# Mutations in a minibinder against ribosome-binding factor A

Target, bacterial ribosome-binding factor A: MATDHPRARKLGERIKVIVAEALERGVVKDARLGFVTITDVRCTGDLQHATIFYTVYGSDEERTETEAALKANTGRIRGEVGRNLTTRLTPSIEFVLRRNSQSVGYRRPNEELNTFG

Starting binder, 89 residues: SYDREYRRFYRVVSEFYGLLDRFQPSSAEQQRIKDRFARIVGADHKQAVRDLAADLSSRETRRKIREIRRNRREVEAMVRELRRLIAAQ

Predicted structure:
Amino acid sequence: MATDHPRARKLGERIKVIVAEALERGVVKDARLGFVTITDVRCTGDLQHATIFYTVYGSDEERTETEAALKANTGRIRGEVGRNLTTRLTPSIEFVLRRNSQSVGYRRPNEELNTFG
Amino acid sequence: SYDREYRRFYRVVSEFYGLLDRFQPSSAEQQRIKDRFARIVGADHKQAVRDLAADLSSRETRRKIREIRRNRREVEAMVRELRRLIAAQ
């Protein structure tokens, strides 16, 4: 495994909480945004870069739209991170989609339920 | 406010999603719960995000609050049902 950096690990844990709470508060007001779960945050040892791993519920279209929304709103999210950190510098952030490996019930919602309404 | 209601909705959806990780569908009833949830996380959530971004009149805001509260209560009911199903496993 790569280098063990306790400060980078602790910073990643903080950023994970900050970003998850920002999404919950509705900081990203972009209609392309799907339902996002933050799964992990990893920072470089120099604390200058953070990679935010996430999953999105739904279809590939929802994943693509969500990726675009997060990219367009990266500055706003980084602002939330900086506002909630005590350090002088805020790392740059980048979003990386993880595949959803959940139970079979997640992969293809039953379209019959969606049409019953 | 609408933003407060969005936060409440988001929290319940997150709770339900977390419970689904501990549960494998084993019957048509369980699958129906997952399918109903899929509509909420897809279409209803996207509409809620649009409503966060919109410049709505006071009347429209009250209507949207009623809609998102109704959707939240539906998810709350599904959380209760899923908890019962998990406990029976």

The site centred on a target segment running from helical L23 and E24, through a loop carrying G26, K29, G34 and F35, into a strand at V36 and T37. Target Y57, E62 and E65 lay alongside. The starting binder met this surface with its first two helices.

Structures and outcomes were computed rather than measured, with each effect judged by comparing predicted interfaces. Every design was made from, and compared with, the best one so far, called the parent sequence.

## Design 1: Y17F

Binder Y17, in helix 1, lay against target F35, T37 and Y57. With phenylalanine there, the modelled interface deteriorated sharply, and no reliable binding pose emerged. Only the hydroxyl had been removed, so a polar tip may suit this spot beside threonine and tyrosine, although no hydrogen bond had been seen to explain it.

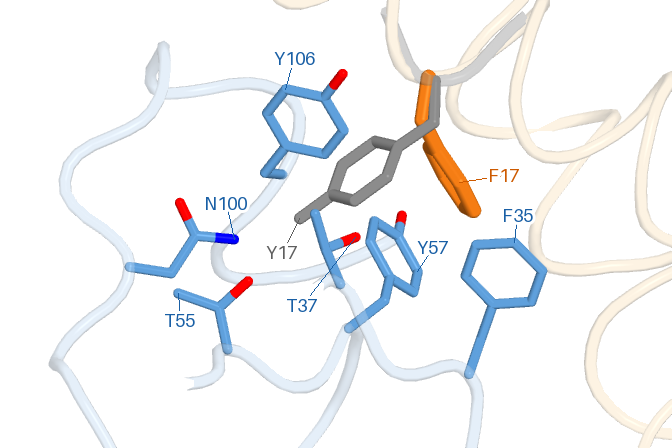
Y17F overlaid on the parent's pose near target F35, T37 and Y57, with the old side chain gray, the new one orange and target residues blue. Only one of the repeated predictions is pictured each time, with dashes for its possible hydrogen bonds; the discussion ignores those that don't recur across predictions.

## Design 2: Y10E

Also in helix 1, binder Y10 packed against target L23, E24 and F35 and hydrogen-bonded to the backbone of V36. The modelled interaction became much weaker, leaving the binder's placement uncertain. Glutamate probably covered the hydrophobic residues poorly, while bringing a negative charge close to target E24.

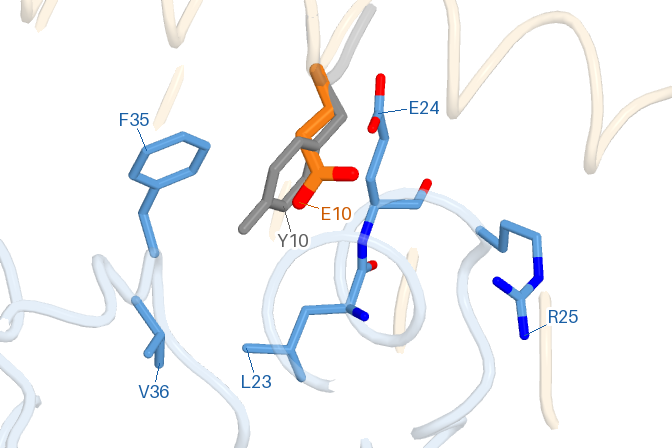
Y10E overlaid on the parent's pose, with target L23, E24, F35 and V36.

## Design 3: Y6R + Y10R

Binder Y6 rested on target G26, one helical turn from Y10 and its contacts with target L23, E24, F35 and V36. Exchanging both for arginine made the modelled interface far worse, with no dependable pose. Flexible, charged chains may have been poor substitutes for two flat rings, but their effects could not be separated.

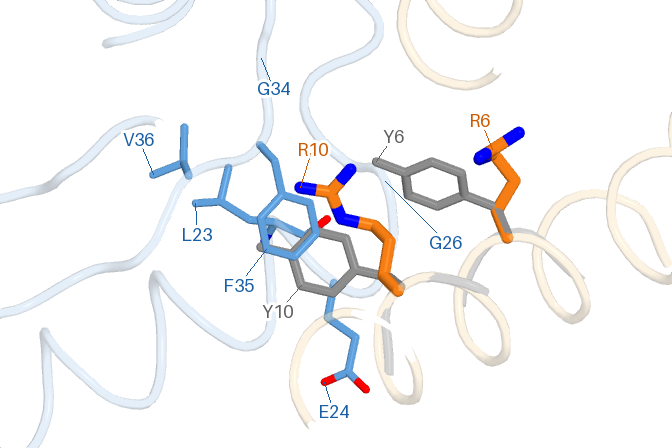
Y6R + Y10R overlaid on the parent's pose, with target L23, E24, G26, F35 and V36.

## Design 4: L20E + R50K

Binder L20, in helix 1, only grazed target Y106, as did R50, in helix 2, target A31. The modelled interaction weakened greatly, and the complex could not be placed with confidence. Such marginal contacts did not explain a loss of this size.

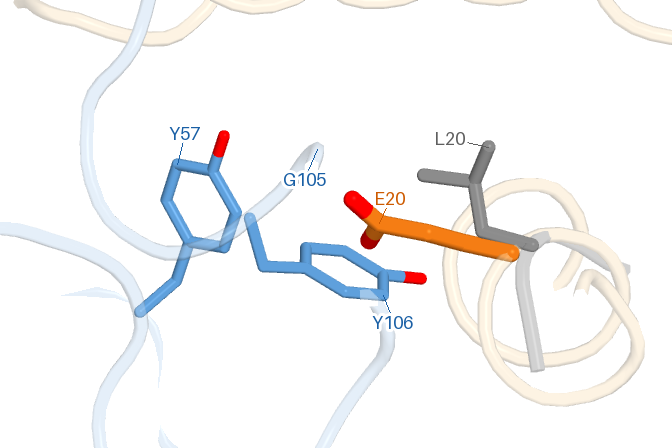
L20E overlaid on the parent's pose beside target Y57, G105 and Y106.

## Design 5: L19R + H45F

Binder L19, in helix 1, had no lasting contact with the target, while H45, in helix 2, sat against target G34 and F35. The modelled interface improved greatly, and this design became the parent sequence.

F45 kept both contacts, and R19 made no steady ones. The binder shifted, its D3 forming a salt bridge with target K29, its V49 reaching target A31 and its A53 reaching target D30. Phenylalanine plausibly suited the nonpolar F35 ring better than histidine had, though neither mutation was tested alone.

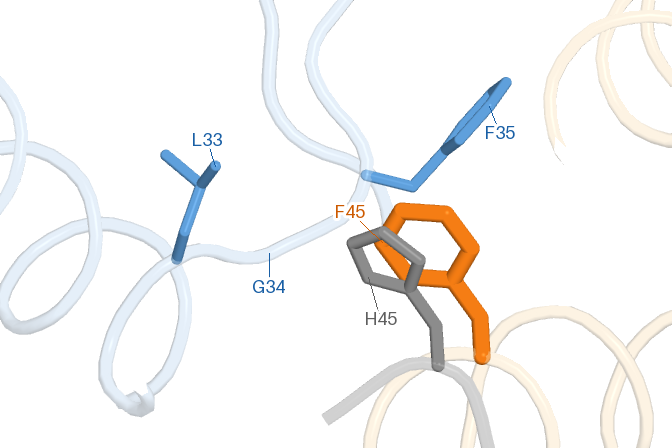
H45F with target L33, G34 and F35.

## Design 6: Y10R

In the new parent sequence, binder Y10 still touched target L23, E24 and F35 and bonded to the V36 backbone. Arginine here weakened the modelled interaction.

R10 preserved the hydrogen bond and the packing on E24 and F35, but no longer reached L23. The pose moved, and binder F37 came away from target Y57. Together with Y10E, this suggested that the ring's hydrophobic coverage mattered, and that a charge complementary to E24 could not make up for it.

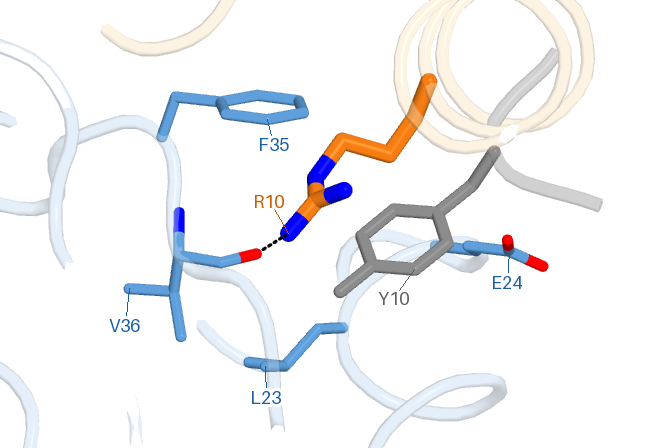
Y10R with target L23, E24, F35 and V36.

## Design 7: V13I + K34F + L52E

Binder V13, in helix 1, packed against target F35. In helix 2, K34 brushed target V104 and G105, and L52 lay on target G26 and K29. A large deterioration of the modelled interface followed, and no trustworthy pose remained. Crowding at F35 or the loss of leucine's packing could have contributed, but no single mutation could be blamed.

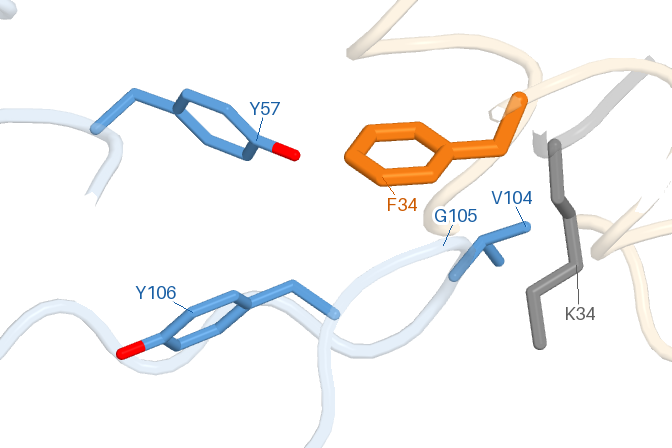
K34F overlaid on the parent's pose near target Y57, V104, G105 and Y106.

## Design 8: A38F

Binder A38, in helix 2, scarcely reached target Y57. The modelled interaction got stronger, and A38F was carried forward.

F38 packed against Y57, probably filling space that a methyl group had left open. As the pose adjusted, binder V49 gained target L33 and binder R19 gained target F116, while binder F37 lost Y57 and binder F45 lost target G34. In effect, one phenylalanine took over from its neighbour at Y57.

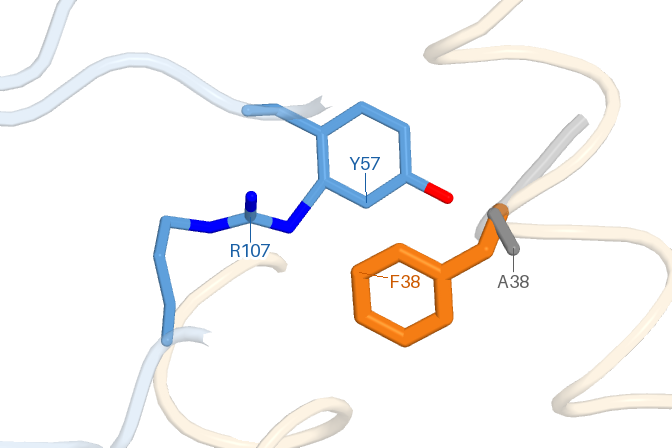
A38F with target Y57 and R107.

## Design 9: V49Q

Binder V49, in helix 2, now nestled against target A31 and L33. Glutamine in its place left the modelled interface much poorer.

Q49 instead packed on target G34 and hydrogen-bonded to its backbone. Binder Y6 lost contact with target E24, binder Y10 lost target F35, and the salt bridge from binder K46 to target E62 broke. The new hydrogen bond apparently could not repay the loss of compact hydrophobic packing and the disruption around it.

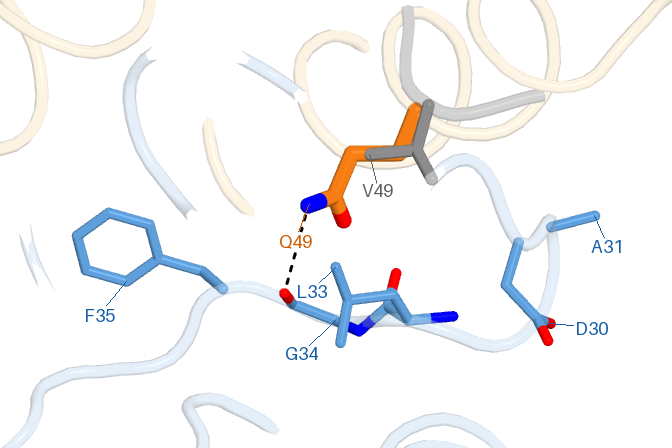
V49Q with target A31, L33, G34 and F35.

## Design 10: R7H + S14R + G18D

All three positions lay in binder helix 1. R7 packed against target E24 and R25, S14 made only glancing contact with target F35, and G18 had no steady partner. The modelled interface improved, so all three mutations entered the parent sequence.

R14 lay along target F35 and T37, hydrogen-bonding to T37 and to the V36 backbone. H7 kept the earlier contacts, and D18 made no stable ones. Binder Y10 gave up its own bond to V36, and binder Y6 its contact with target E24. Arginine's reach and hydrogen-bond donors made S14R the likeliest contributor, although it was not isolated.

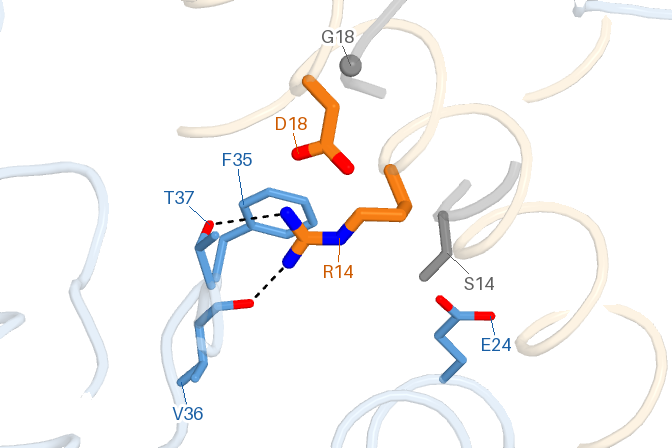
S14R + G18D with target E24, F35, V36 and T37.

## Design 11: F38A + V49L + A53L

Along binder helix 2, F38 covered target Y57, V49 touched target A31 and L33, and A53 fitted against target K29, D30 and A31. The modelled interaction was far weaker, with no convincing pose. F38A undid an earlier gain, and the two leucines may also have been too bulky for the target loop.

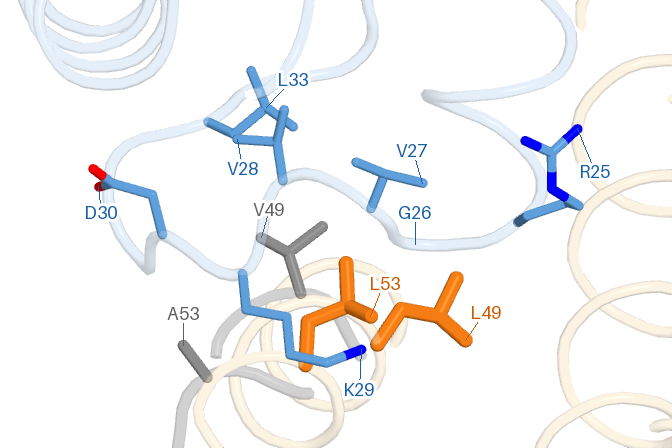
V49L + A53L overlaid on the parent's pose beside target G26, K29, D30 and L33.

## Design 12: Y10R + L52G

Binder Y10 packed on target L23, E24 and F35, and binder L52 on target G26 and K29. The modelled interface deteriorated severely, and the pose became unreliable. Y10R had already been unfavourable alone in an earlier parent. Glycine removed a second packing side chain and may have loosened helix 2.

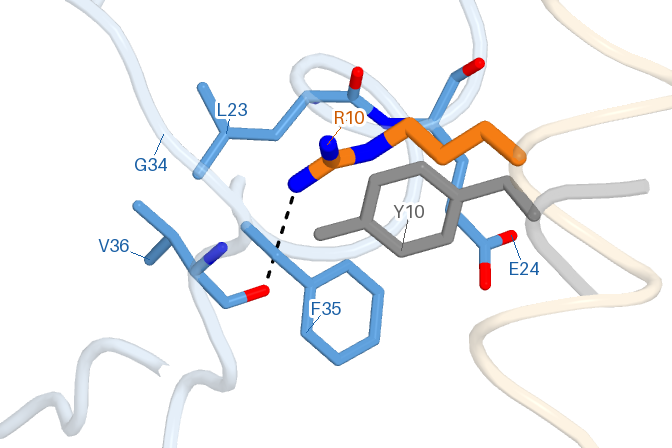
Y10R with target L23, E24, F35 and V36.

## Design 13: Y6Q + R14N + L82I

Binder Y6 covered target G26, and binder R14 packed on target F35 and T37 while bonding to V36 and T37. L82, in helix 3, had no persistent target contact. The modelled interaction weakened drastically, without a well-defined pose. Asparagine was probably too short to replace arginine, though losing the ring at position 6 could also have mattered.

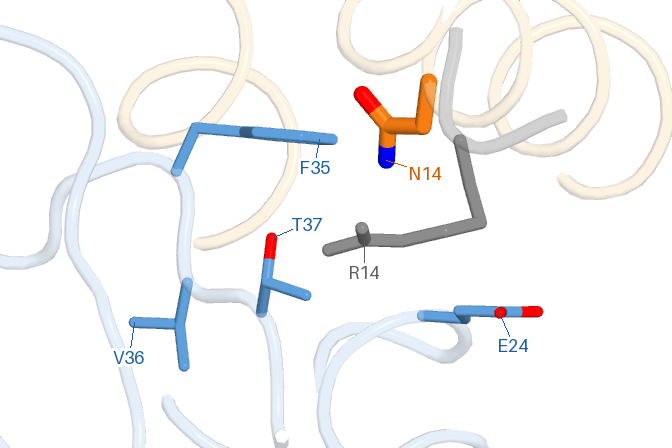
R14N overlaid on the parent's pose, with target F35, V36 and T37.

## Design 14: R19Y + A53I + R83L

Binder R19 by now had no steady partner, A53 sat against target K29, D30 and A31, and R83, in helix 3, skimmed target F116. The result was a much worse modelled interface and an uncertain placement. As in design 11, a larger residue at position 53 may have crowded the loop, but other mutations again accompanied it.

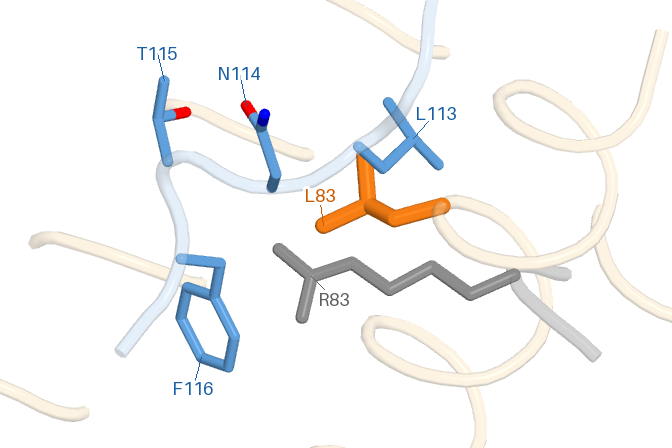
R83L overlaid on the parent's pose near target L113, N114, T115 and F116.

## Design 15: R11Y + R14M

In binder helix 1, R11 lay against target E24, while R14 supplied packing at target F35 and T37 and hydrogen bonds to V36 and T37. The modelled interaction became considerably weaker.

M14 retained the packing but neither hydrogen bond, and Y11 hardly reached E24. Binder V49 lost target A31 and binder A53 lost target K29, although binder D21 gained a hydrogen bond to target S101. Length alone seemed insufficient at position 14, but removing the positive charge beside E24 was another possible cause.

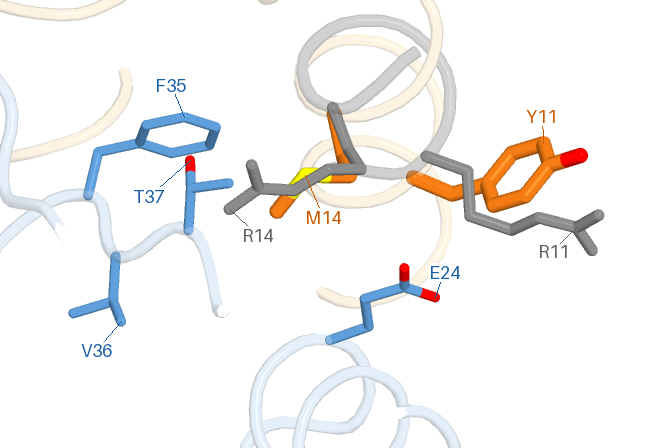
R11Y + R14M with target E24, F35, V36 and T37.

## Design 16: R50M

Binder R50, in helix 2, had just a fleeting contact with target A31. With methionine, the modelled interface deteriorated heavily and no credible pose was found. The contacts did not explain this. Design 4 had also changed R50 and fared poorly, but its lysine kept the charge and came with a second mutation.

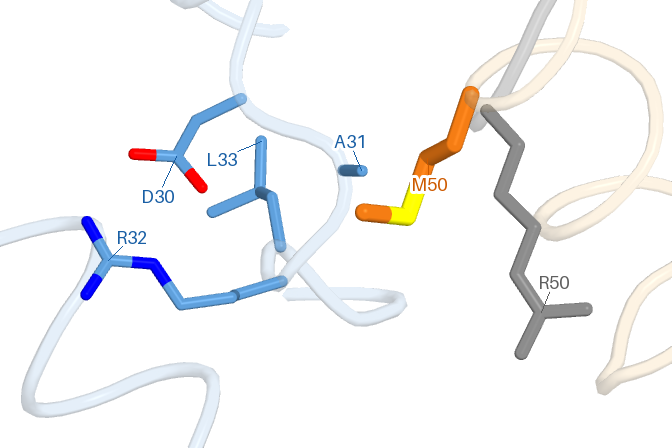
R50M overlaid on the parent's pose beside target D30, A31, R32 and L33.

## Design 17: E15F

Binder E15, in helix 1, made no consistent contact with the target. The modelled interaction nevertheless got much weaker, and the binder's position was left in doubt. No lost contact accounted for it, so any effect was presumably indirect, perhaps through the binder's own helices.

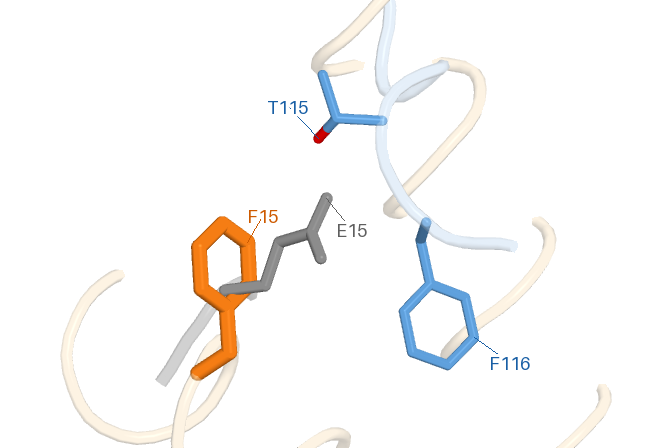
E15F overlaid on the parent's pose near target T115 and F116.

## Design 18: H7Q + V79L

Binder H7 rested against target E24 and R25, and V79, in helix 3, against target F116. The modelled interface was essentially unchanged, and the parent sequence was retained.

Q7 made the same contacts as histidine, while L79 had no steady hold on F116. Unless the two effects cancelled, position 7 tolerated different polar residues and the F116 contact contributed little.

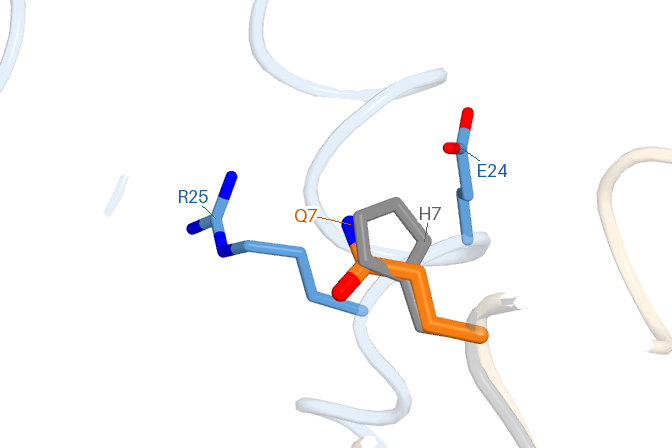
H7Q with target E24 and R25.

## Design 19: F23V

Binder F23 lay in a loop, without a regular target partner. The modelled interaction stayed at about the same strength, and the mutation was not kept.

V23 likewise made no steady contact. The pose shifted, bringing binder Y17 onto target V104 and binder D21 into a hydrogen bond with target S103. At target F35, binder F37 gained contact as binder V41 lost it. These exchanges appeared to balance out.

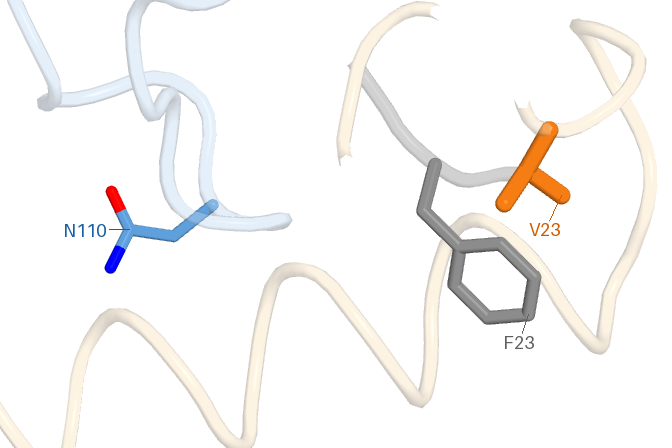
F23V with target N110.

## The resulting binder

Design 10 was the best overall, carrying R7H + S14R + G18D + L19R + A38F + H45F. Its modelled interface was confidently predicted and far better than that of the starting binder.

Final sequence: SYDREYHRFYRVVREFYDRLDRFQPSSAEQQRIKDRFFRIVGADFKQAVRDLAADLSSRETRRKIREIRRNRREVEAMVRELRRLIAAQ

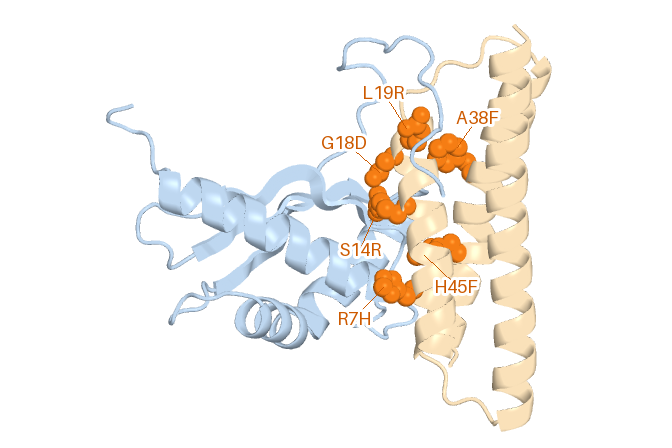
The whole final complex, with the target pale blue, the binder pale orange and side chains that differ from the start as orange spheres.

## What this target wants from a binder

The predictions favoured surrounding target F35 with binder Y10, V13, R14, Y17, V41 and F45. Tyrosine was preferred at position 10, where it also reached target L23, and at position 17, where even phenylalanine was a poor substitute. Target Y57 favoured an aromatic partner at binder position 38. At the V36 and T37 strand, a long hydrogen-bond donor such as R14 appeared to suit best, although that evidence, like the case for F45, came from combined mutations.

Against the target loop from G26 to L33, the predictions favoured compact, nonpolar V49 and, less certainly, small A53 beside L52 and Y6. Salt bridges from binder D3 to target K29 and from binder K46 to target E62 flanked the packing, but were not tested directly. Binder positions 7, 23 and 79 seemed more tolerant.

The predictions argued against a charged residue at binder position 10, glutamine at 49 and, tentatively, extra bulk at 53. They also disfavoured hydrophobic replacements for binder E15 and R50, so having little contact with the target did not make a position safe to change.